# An antibody Fv against Alteromonadaceae prephenate dehydrogenase

The binder covers the C-terminal helix of this prephenate dehydrogenase sequence, which may be a single domain of the enzyme, along with the tail beyond it and a neighboring helix and loop. The surface mixes charged side chains with hydrophobic ones. All structures and binding effects described here are computed, and none is measured.

Target: MLNILENIRQNLALAYEKAQECDQILDQLQQNGQGKFSAIFTDGFVTQATRFKPYVEEIAQDFYPYTQLSEAQQQQIEPQVLAAIVVKLEKVFSTQAKFQQSVSEAE

Starting Fv: VH: QVQLQQSGPELVRPGVSVKISCKGSGYNFTSHAIHWVKQSHAKSLEWIGVFKPKKGKTNYNQKFKGRATMTVDKSSSTAYMELARLTSEDSAIYYCARLDLFGGGFLRFAYWGQGTSVTVSS VL: DIVLTQSPASLAVSLGQRATISCRASESLLSYGVNDLNWFQQKPGQPPKLLISAASHLVSGVPARFIGSGSGTDFSLNIHPVEEDDTAMYFCQQNLKRPWTFGGGTKLEIK

This is the structural model for those sequences.
């Protein structure tokens, strides 16, 4: 249980770093007039945004209440709640990786 | 607006070379890969390869390696594709094409030249 | 090389009906939750025109009657209702692995 919470925290930090990198590239593409931007994710998130950072922020908001619990309360967290957060993280990471690959290919 | 303007039709004999040009305008030419595509019989499309002007890197479809040569003149924003030792099988329309990125990283051939017809006639 | 097999090679569809074009890939085109499969329309004397990217993403300015679907190895382009202007060649194309490849094309006629 505690290992899962620490893993999520570390992966959120990594997802933020990658989001900043990806969003800088998206900003440059927009400045260069390269097409229309739509929401990065069409389902799986409440957020609708053309950048990665707002989606990482949604995951952080989902996770934050569980970081405020006592150690005893954290042991009572339903596993499916944490699984849902991990699914969102995995979706963000895989899309960030695909985006970075696509950037390299277009150059 | 992005435009790719290709050189005019070529009628050539077997065994010679042809060099096709593709002038890019309306964008930063040196920041975007240029691709070449062959279309024979108005239905078969084949990717020839890509030239990435930023670092001067190329990648060729194995079917064309050794016969196709892609180059770029950065000062004129013009890409070239030379095809050597032509046979009747090389009679086709040749396109240059450029990718764009869209949304969450979709690569797609959004911009095409008008095509250059090459006819190899004995 | 990834082989894309389109079917049928040609079809004739009555005005206002549905046209369905199939594209089957020799291996999965799914990469990080995205299918690297595009659809093009080509009219005589013109270069290919992009209709759909990422299997199902309709390109801006393309009519909503063009619907792409499928995932992995099996994809389709549906046109409903078909209009006179839809008479053209249609190609699927993958950009997952080099060399990038195209389907053999499907000729659509409106009868």
């Amino acid at each position: 249980m505690l290992n899962i919470l620490e893993n999520i925290r570390q992966n959120l930090a990594l997802a933020y770093e990658k989001a900043q990198e990806c969003d800088q590239i998206l900003d440059q593409l927009q400045q260069n007039g390269q097409g229309k931007f739509s929401a990065i994710f069409t389902d799986g998130f409440v957020t609708q945004a053309t950048r990665f950072k707002p989606y990482v922020e949604e995951i952080a908001q989902d996770f934050y209440p569980y970081t405020q619990l006592s150690e005893a309360q954290q042991q009572q967290i339903e596993p499916q709640v944490l699984a849902a957060i991990v699914v969102k993280l995995e979706k963000v990471f895989s899309t960030q990786a695909k985006f970075q690959q696509s950037v390299s290919e277009a150059e | 607006q992005v435009q790719l303007q290709q050189s005019g039709p070529e009628l050539v004999r077997p065994g010679v070379s042809v060099k096709i040009s593709c002038k890019g305008s309306g964008y930063n030419f040196t920041s975007h890969a240029i691709h070449w595509v062959k279309q024979s019989h108005a239905k078969s499309l084949e990717w020839i390869g890509v030239f990435k002007p930023k670092k001067g890197k190329t990648n060729y479809n194995q079917k064309f390696k050794g016969r196709a040569t892609m180059t770029v003149d950065k000062s004129s924003s013009t890409a070239y594709m030379e095809l050597a030792r032509l046979t009747s099988e090389d009679s086709a329309i040749y396109y240059c094409a450029r990718l764009d990125l869209f949304g969450g990283g979709f690569l797609r051939f959004a911009y095409w030249g008008q095509g250059t017809s090459v006819t190899v006639s004995s | 090389d990834i082989v894309l097999t389109q079917s049928p090679a040609s079809l004739a569809v009555s005005l206002g009906q549905r046209a369905t074009i199939s594209c089957r890939a020799s291996e999965s085109l799914l990469s990080y939750g995205v299918n690297d499969l595009n659809w093009f329309q080509q009219k005589p004397g013109q270069p290919p025109k992009l209709l759909i990217s990422a299997a199902s993403h309709l390109v801006s300015g393309v009519p909503a009657r063009f619907i792409g679907s499928g995932s992995g190895t099996d994809f389709s382009l549906n046109i409903h209702p078909v209009e006179e202007d839809d008479t053209a060649m249609y190609f699927c194309q993958q950009n997952l692995k080099r060399p990038w490849t195209f389907g053999g094309g499907t000729k659509l006629e409106i009868k």

Binder residues are marked HC (heavy chain) or LC (light chain) and numbered sequentially along each chain; unmarked residues belong to the target. Each variant is compared with the baseline, the best design so far, and a mutation is carried forward only where stated.

## The C-terminal helix and the binder's rim

LC Y32F, in CDR-L1, has a neutral predicted effect. Tyrosine lies against S94, A97 and K98, and phenylalanine keeps S94 and K98, suggesting that the hydroxyl adds little.

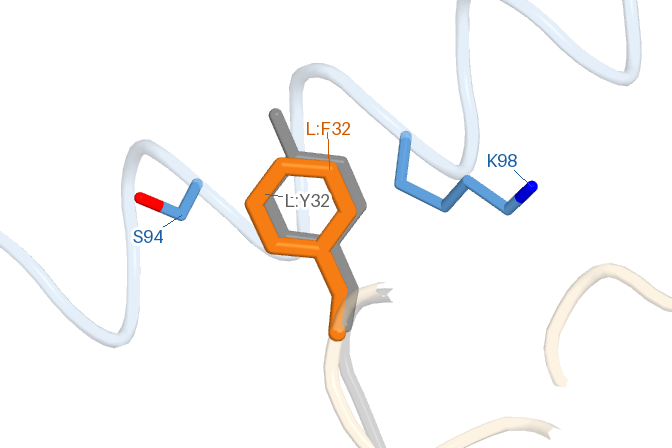
LC Y32F near target S94 and K98, with the old binder overlaid on the new pose; old side chains are gray, new ones orange and target residues blue. Each close-up shows one of several predicted models, with close polar atoms joined by dashes; the discussion ignores those that don't recur across predictions.

HC G105I, in CDR-H3, is expected to neither help nor hurt. Glycine's backbone hydrogen bond to S102 disappears, isoleucine finds no lasting contact, and HC L107 also leaves S102. These losses do not explain the unchanged result.

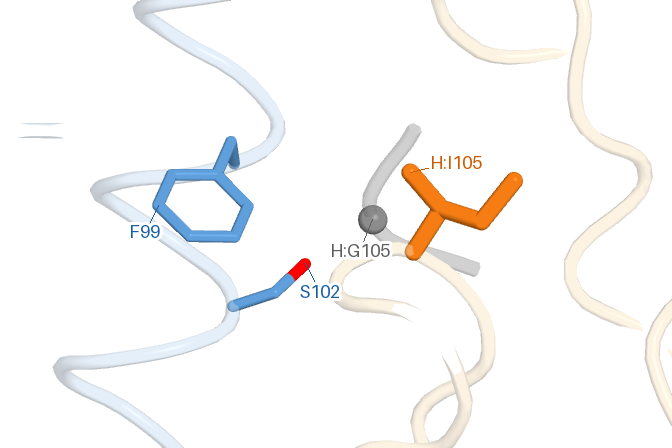
HC G105I with target F99 and S102.

For HC A33F, in CDR-H1, the predicted effect is strongly negative. Alanine forms a backbone-to-backbone hydrogen bond with A106, whereas the variant cannot be placed reliably on the target. So close an approach probably leaves no room for a ring.

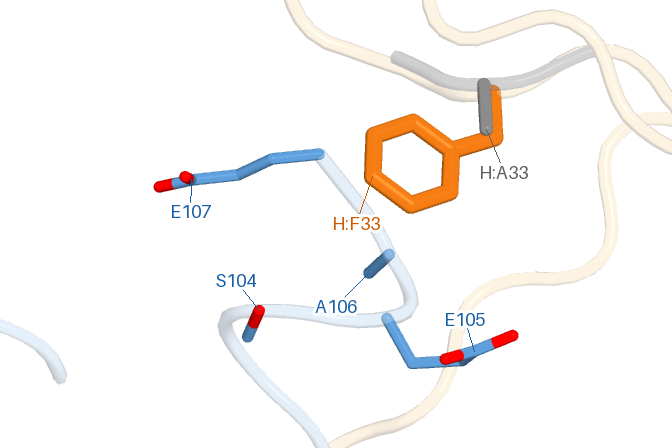
HC A33F overlaid on the earlier pose, with target S104, E105, A106 and E107.

LC S60G leaves predicted binding about the same. Neither residue at this CDR-L2 position makes steady contact with the target, so there is little to lose.

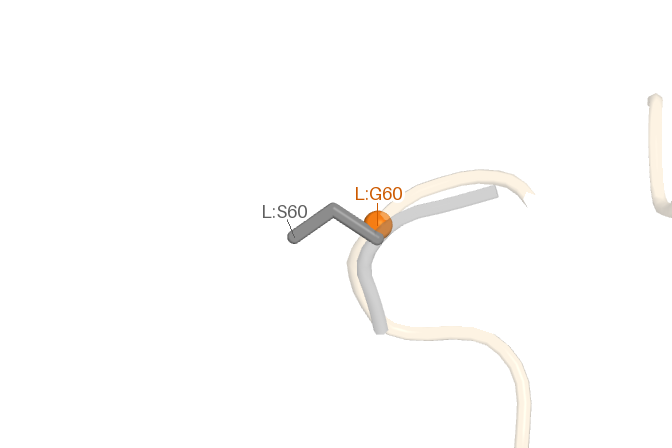
LC S60G, with the old binder overlaid on the new pose and no target residue close enough to draw.

With LC S31Q, in CDR-L1, the predicted effect is again neutral. Serine only grazes K98, and the longer glutamine brushes K98 and Q101 without engaging either firmly.

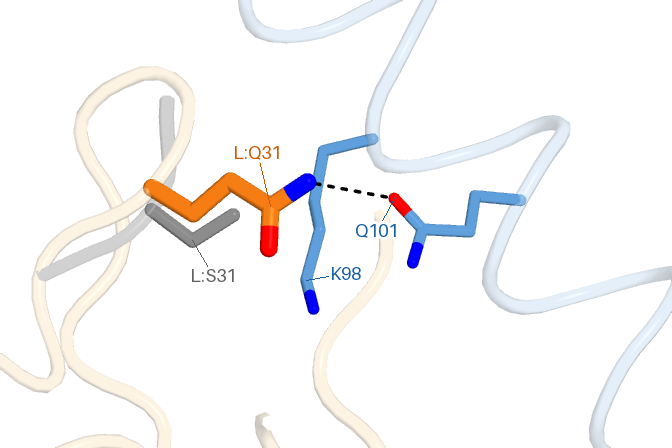
LC S31Q with target K98 and Q101.

## CDR-H3 and the region around target F37

HC L101S is expected to hurt. Leucine nestles against L29, S102 and V103, while the serine variant has no dependable pose. A small polar side chain probably leaves this largely hydrophobic patch unfilled.

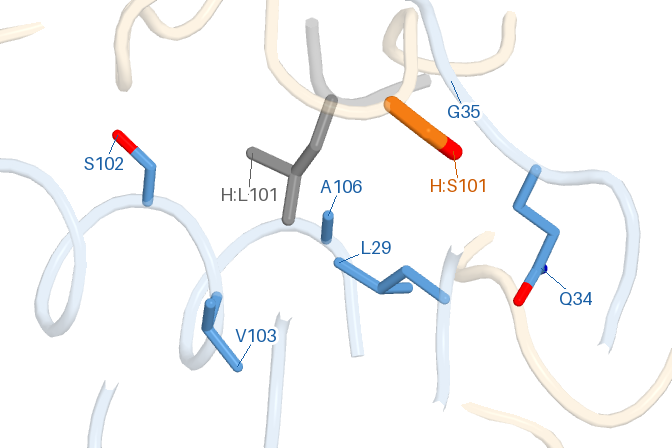
HC L101S with target L29, S102, V103 and A106.

LC S60R makes no appreciable difference to predicted binding. Arginine reaches the target where serine does not, but only skims K36, a like-charged residue that offers no salt bridge.

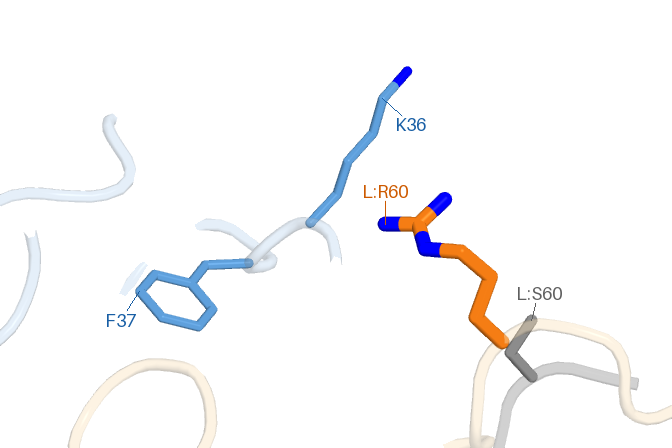
LC S60R with target K36 and F37.

The predicted effect of HC G103Y is neutral. Glycine lightly touches L26, K36, F37 and S38; tyrosine rests against L26 and F37 and hydrogen-bonds to the T50 backbone. There is room for a ring, but the added contacts bring no clear gain.

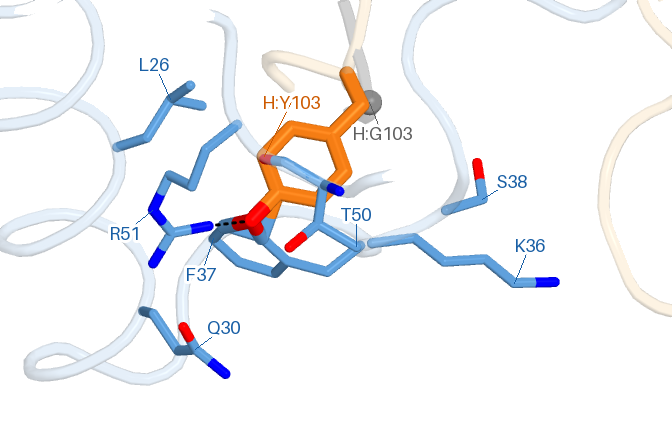
HC G103Y with target L26, F37 and T50 among the surrounding residues.

HC G104P is expected to help greatly and becomes the baseline. Glycine is only loosely near I40, T95 and F99, whereas proline settles against I40 and T95, and HC F102 gains contact with F37. Proline plausibly supplies a compact hydrophobic surface while restraining a glycine-rich loop.

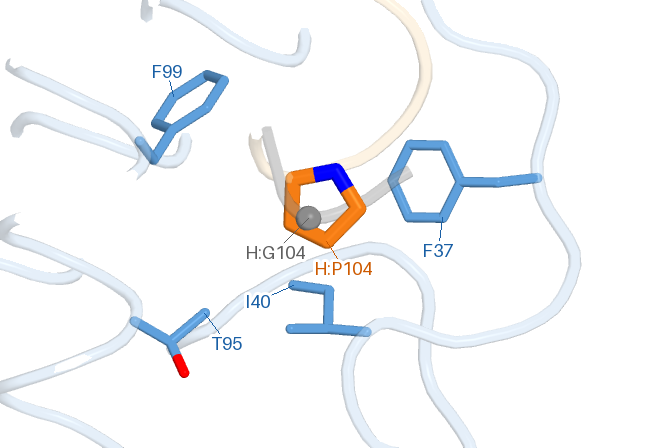
HC G104P with target F37, I40, T95 and F99.

## CDR-H1 and CDR-L1 along the C-terminal stretch

HC H32Y has a strongly negative predicted effect. Histidine makes only glancing contact with Q34, A106 and E107, yet tyrosine leaves the complex without a reliable pose. The larger ring may crowd the target or disturb CDR-H1; the contacts do not settle which.

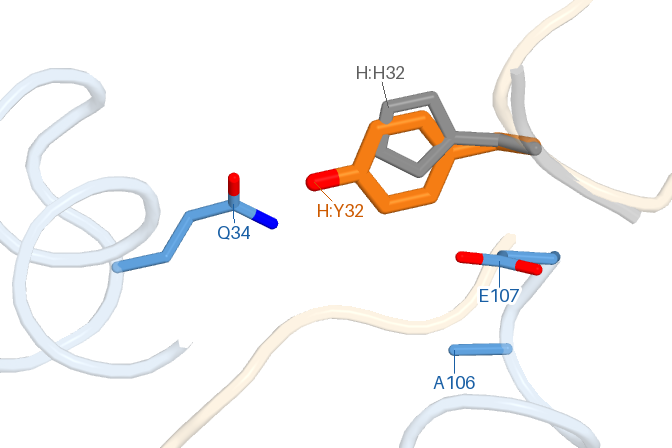
HC H32Y overlaid on the earlier pose, with target Q34, A106 and E107.

LC S31P is expected to hurt. The light touch moves from K98 to S94, and the pose shifts. HC L101 gains A106, HC P104 gains T42, and HC G103 forms a backbone hydrogen bond with K36, but HC F102 loses F37 and LC V34 loses K98. Since glutamine is tolerated here, proline's backbone constraint is the likely problem.

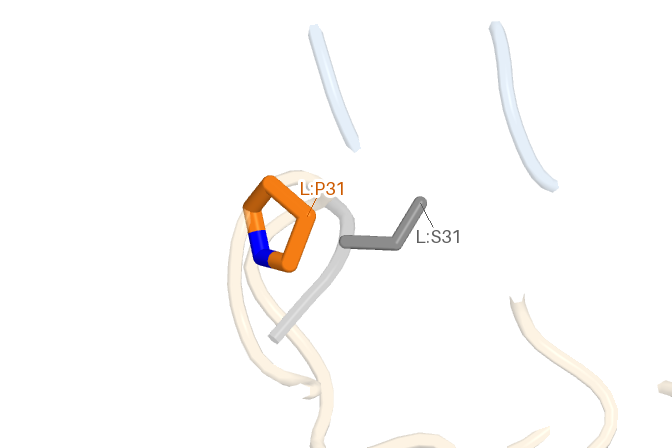
LC S31P, with the old binder overlaid on the new pose and no target residue close enough to draw.

For HC A33M, the predicted effect is large and negative. Alanine's backbone pairing with A106 gives way to an uncertain pose. Flexible methionine fares as poorly as rigid phenylalanine, which points to size as the limit.

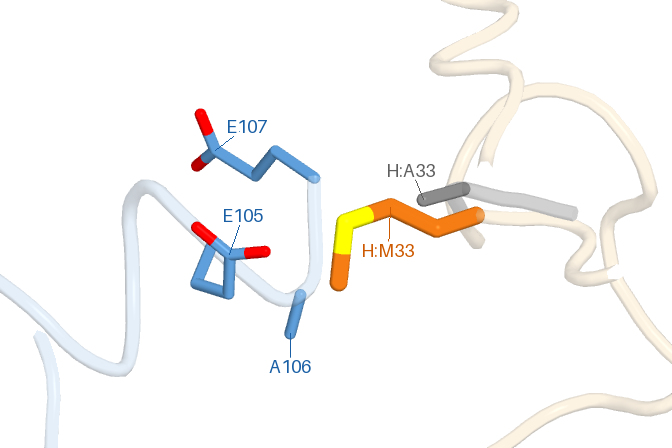
HC A33M overlaid on the earlier pose, with target E105, A106 and E107.

## CDR-H3 between the target's helices and loop

HC L101I is expected to bind about as well as the baseline. Leucine here contacts L29, F99 and V103; isoleucine keeps these and adds S102 and A106, while HC L99 also reaches A106. The patch appears to accept either aliphatic shape.

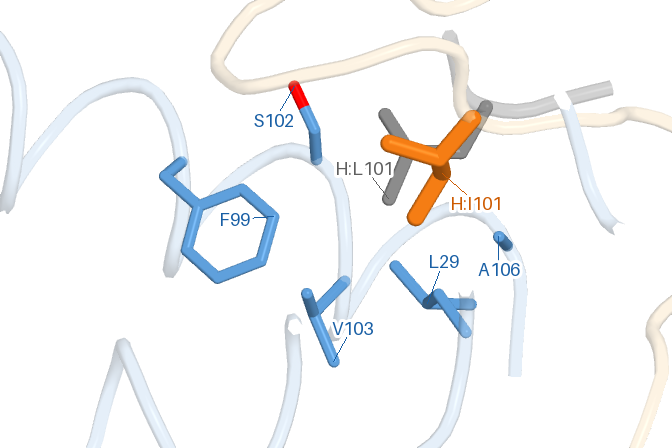
HC L101I with target L29, F99, S102, V103 and A106.

The predicted effect of HC G103P is positive, and it joins HC G104P in the baseline. Glycine grazes F37 and F99, while proline sits against F37. HC V2 gains contact with G33, HC R98 hydrogen-bonds to the G33 backbone, and HC K54 meets E107, although HC F102 loses K36 and HC L107 loses A106. Tyrosine also reached F37 without benefit, albeit on the earlier baseline, so loop stiffening may matter more than that contact.

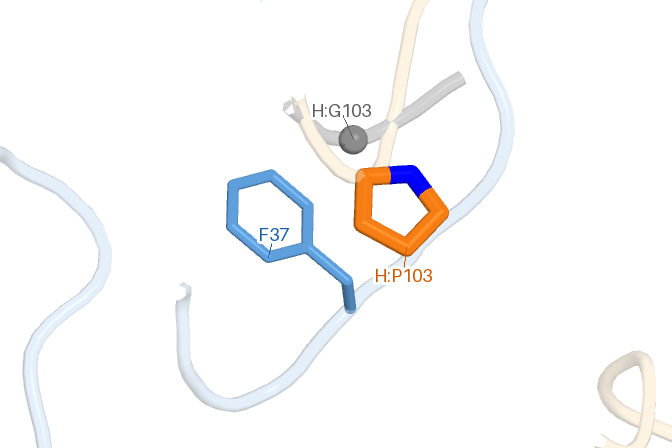
HC G103P with target F37.

HC D100H is expected to hurt badly. Aspartate hydrogen-bonds to the G35 backbone, and the histidine variant finds no trustworthy pose. Histidine removes a negative charge and adds bulk, either of which could unsettle CDR-H3.

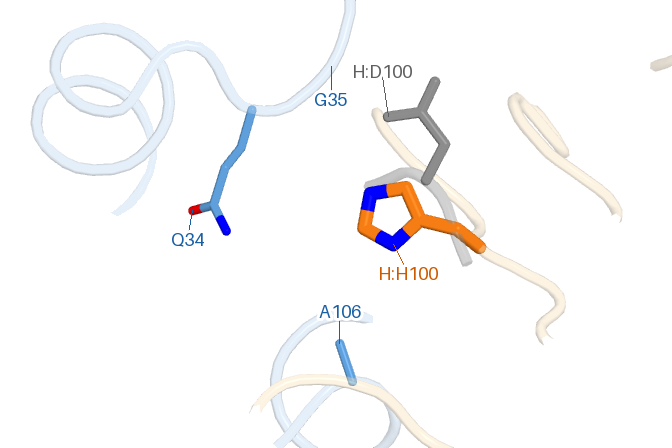
HC D100H with target Q34, G35 and A106.

HC P104L carries a large negative predicted effect. Proline now lies against L26, F37, I40, F52 and F99; leucine keeps L26, I40 and F99 but misses the other two aromatics. HC V2 and HC R98 lose G33, and HC K52 loses its packing against E105. With both glycine and leucine inferior, proline's compact shape and fixed backbone seem to count for more than hydrophobicity alone.

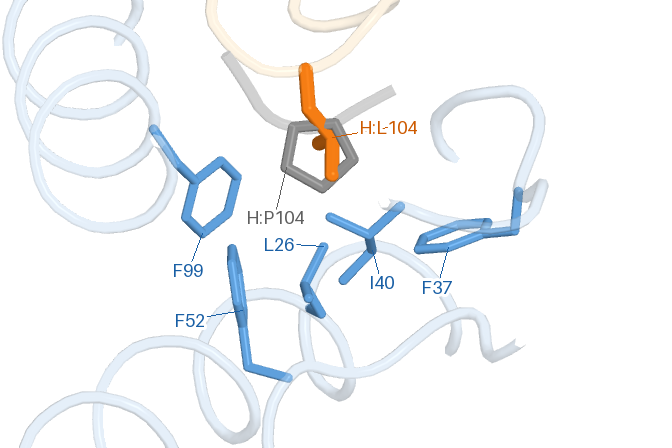
HC P104L with target L26, F37, I40, F52 and F99.

HC L101Y is expected to help and is carried forward. Leucine contacts L29, S102, V103 and A106 and makes a backbone hydrogen bond to Q34; tyrosine covers the same four side chains plus F99. HC K52 gains a hydrogen bond to the E105 backbone, while HC V2 and HC R98 lose G33 and HC D100 loses its bond to G35. Isoleucine touched the same residues without a gain, so the broader aromatic ring may simply fill the patch better.

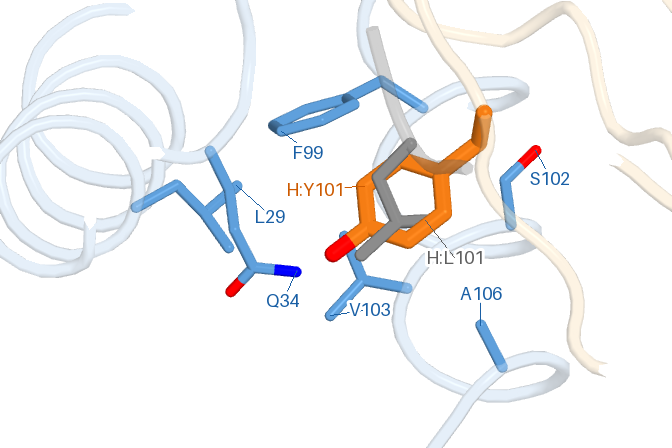
HC L101Y with target L29, Q34, F99, S102, V103 and A106.

## The interface as a whole

The best design is HC L101Y + G103P + G104P, with the LC unchanged. Its predicted binding is far better than that of the starting Fv, and its modelled interface is confident.

Final Fv: VH: QVQLQQSGPELVRPGVSVKISCKGSGYNFTSHAIHWVKQSHAKSLEWIGVFKPKKGKTNYNQKFKGRATMTVDKSSSTAYMELARLTSEDSAIYYCARLDYFPPGFLRFAYWGQGTSVTVSS VL: DIVLTQSPASLAVSLGQRATISCRASESLLSYGVNDLNWFQQKPGQPPKLLISAASHLVSGVPARFIGSGSGTDFSLNIHPVEEDDTAMYFCQQNLKRPWTFGGGTKLEIK

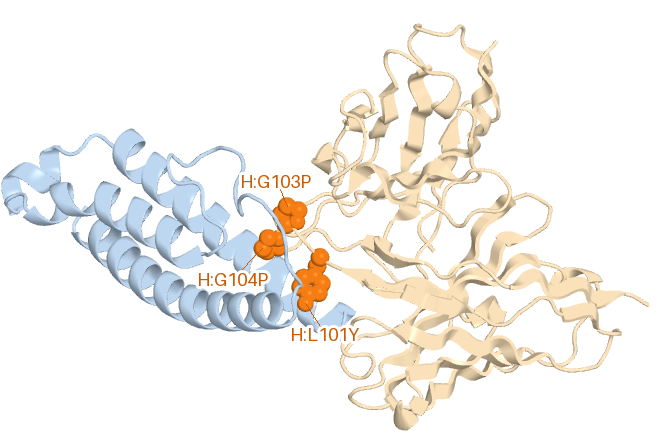
The final complex, with the target pale blue, the binder pale orange and the changed side chains as orange spheres.

The predictions favor a stiff, hydrophobic CDR-H3. HC 101 needs a large nonpolar surface against L29, F99 and V103, with tyrosine the best tried. HC F102 covers L29, G35 and F37. Proline is preferred at HC 104, against F37, I40 and F99, and at HC 103, where it probably acts through loop shape.

Around this core, the model pairs opposite charges: LC D36 with K98, LC R98 with E105, and HC K54 with E107. HC K52 hydrogen-bonds to the S104 and E105 backbones, while HC L107 and LC W100 lie against E105. These positions are untested by mutation, but their contacts argue for keeping them. HC 33 should stay small for its backbone pairing with A106.

LC S60 and the conservative LC Y32F swap offer latitude without predicted gain. The changes to avoid are bulk at HC 33, tyrosine at HC 32, histidine at HC 100, serine at HC 101, leucine at HC 104 and proline at LC 31.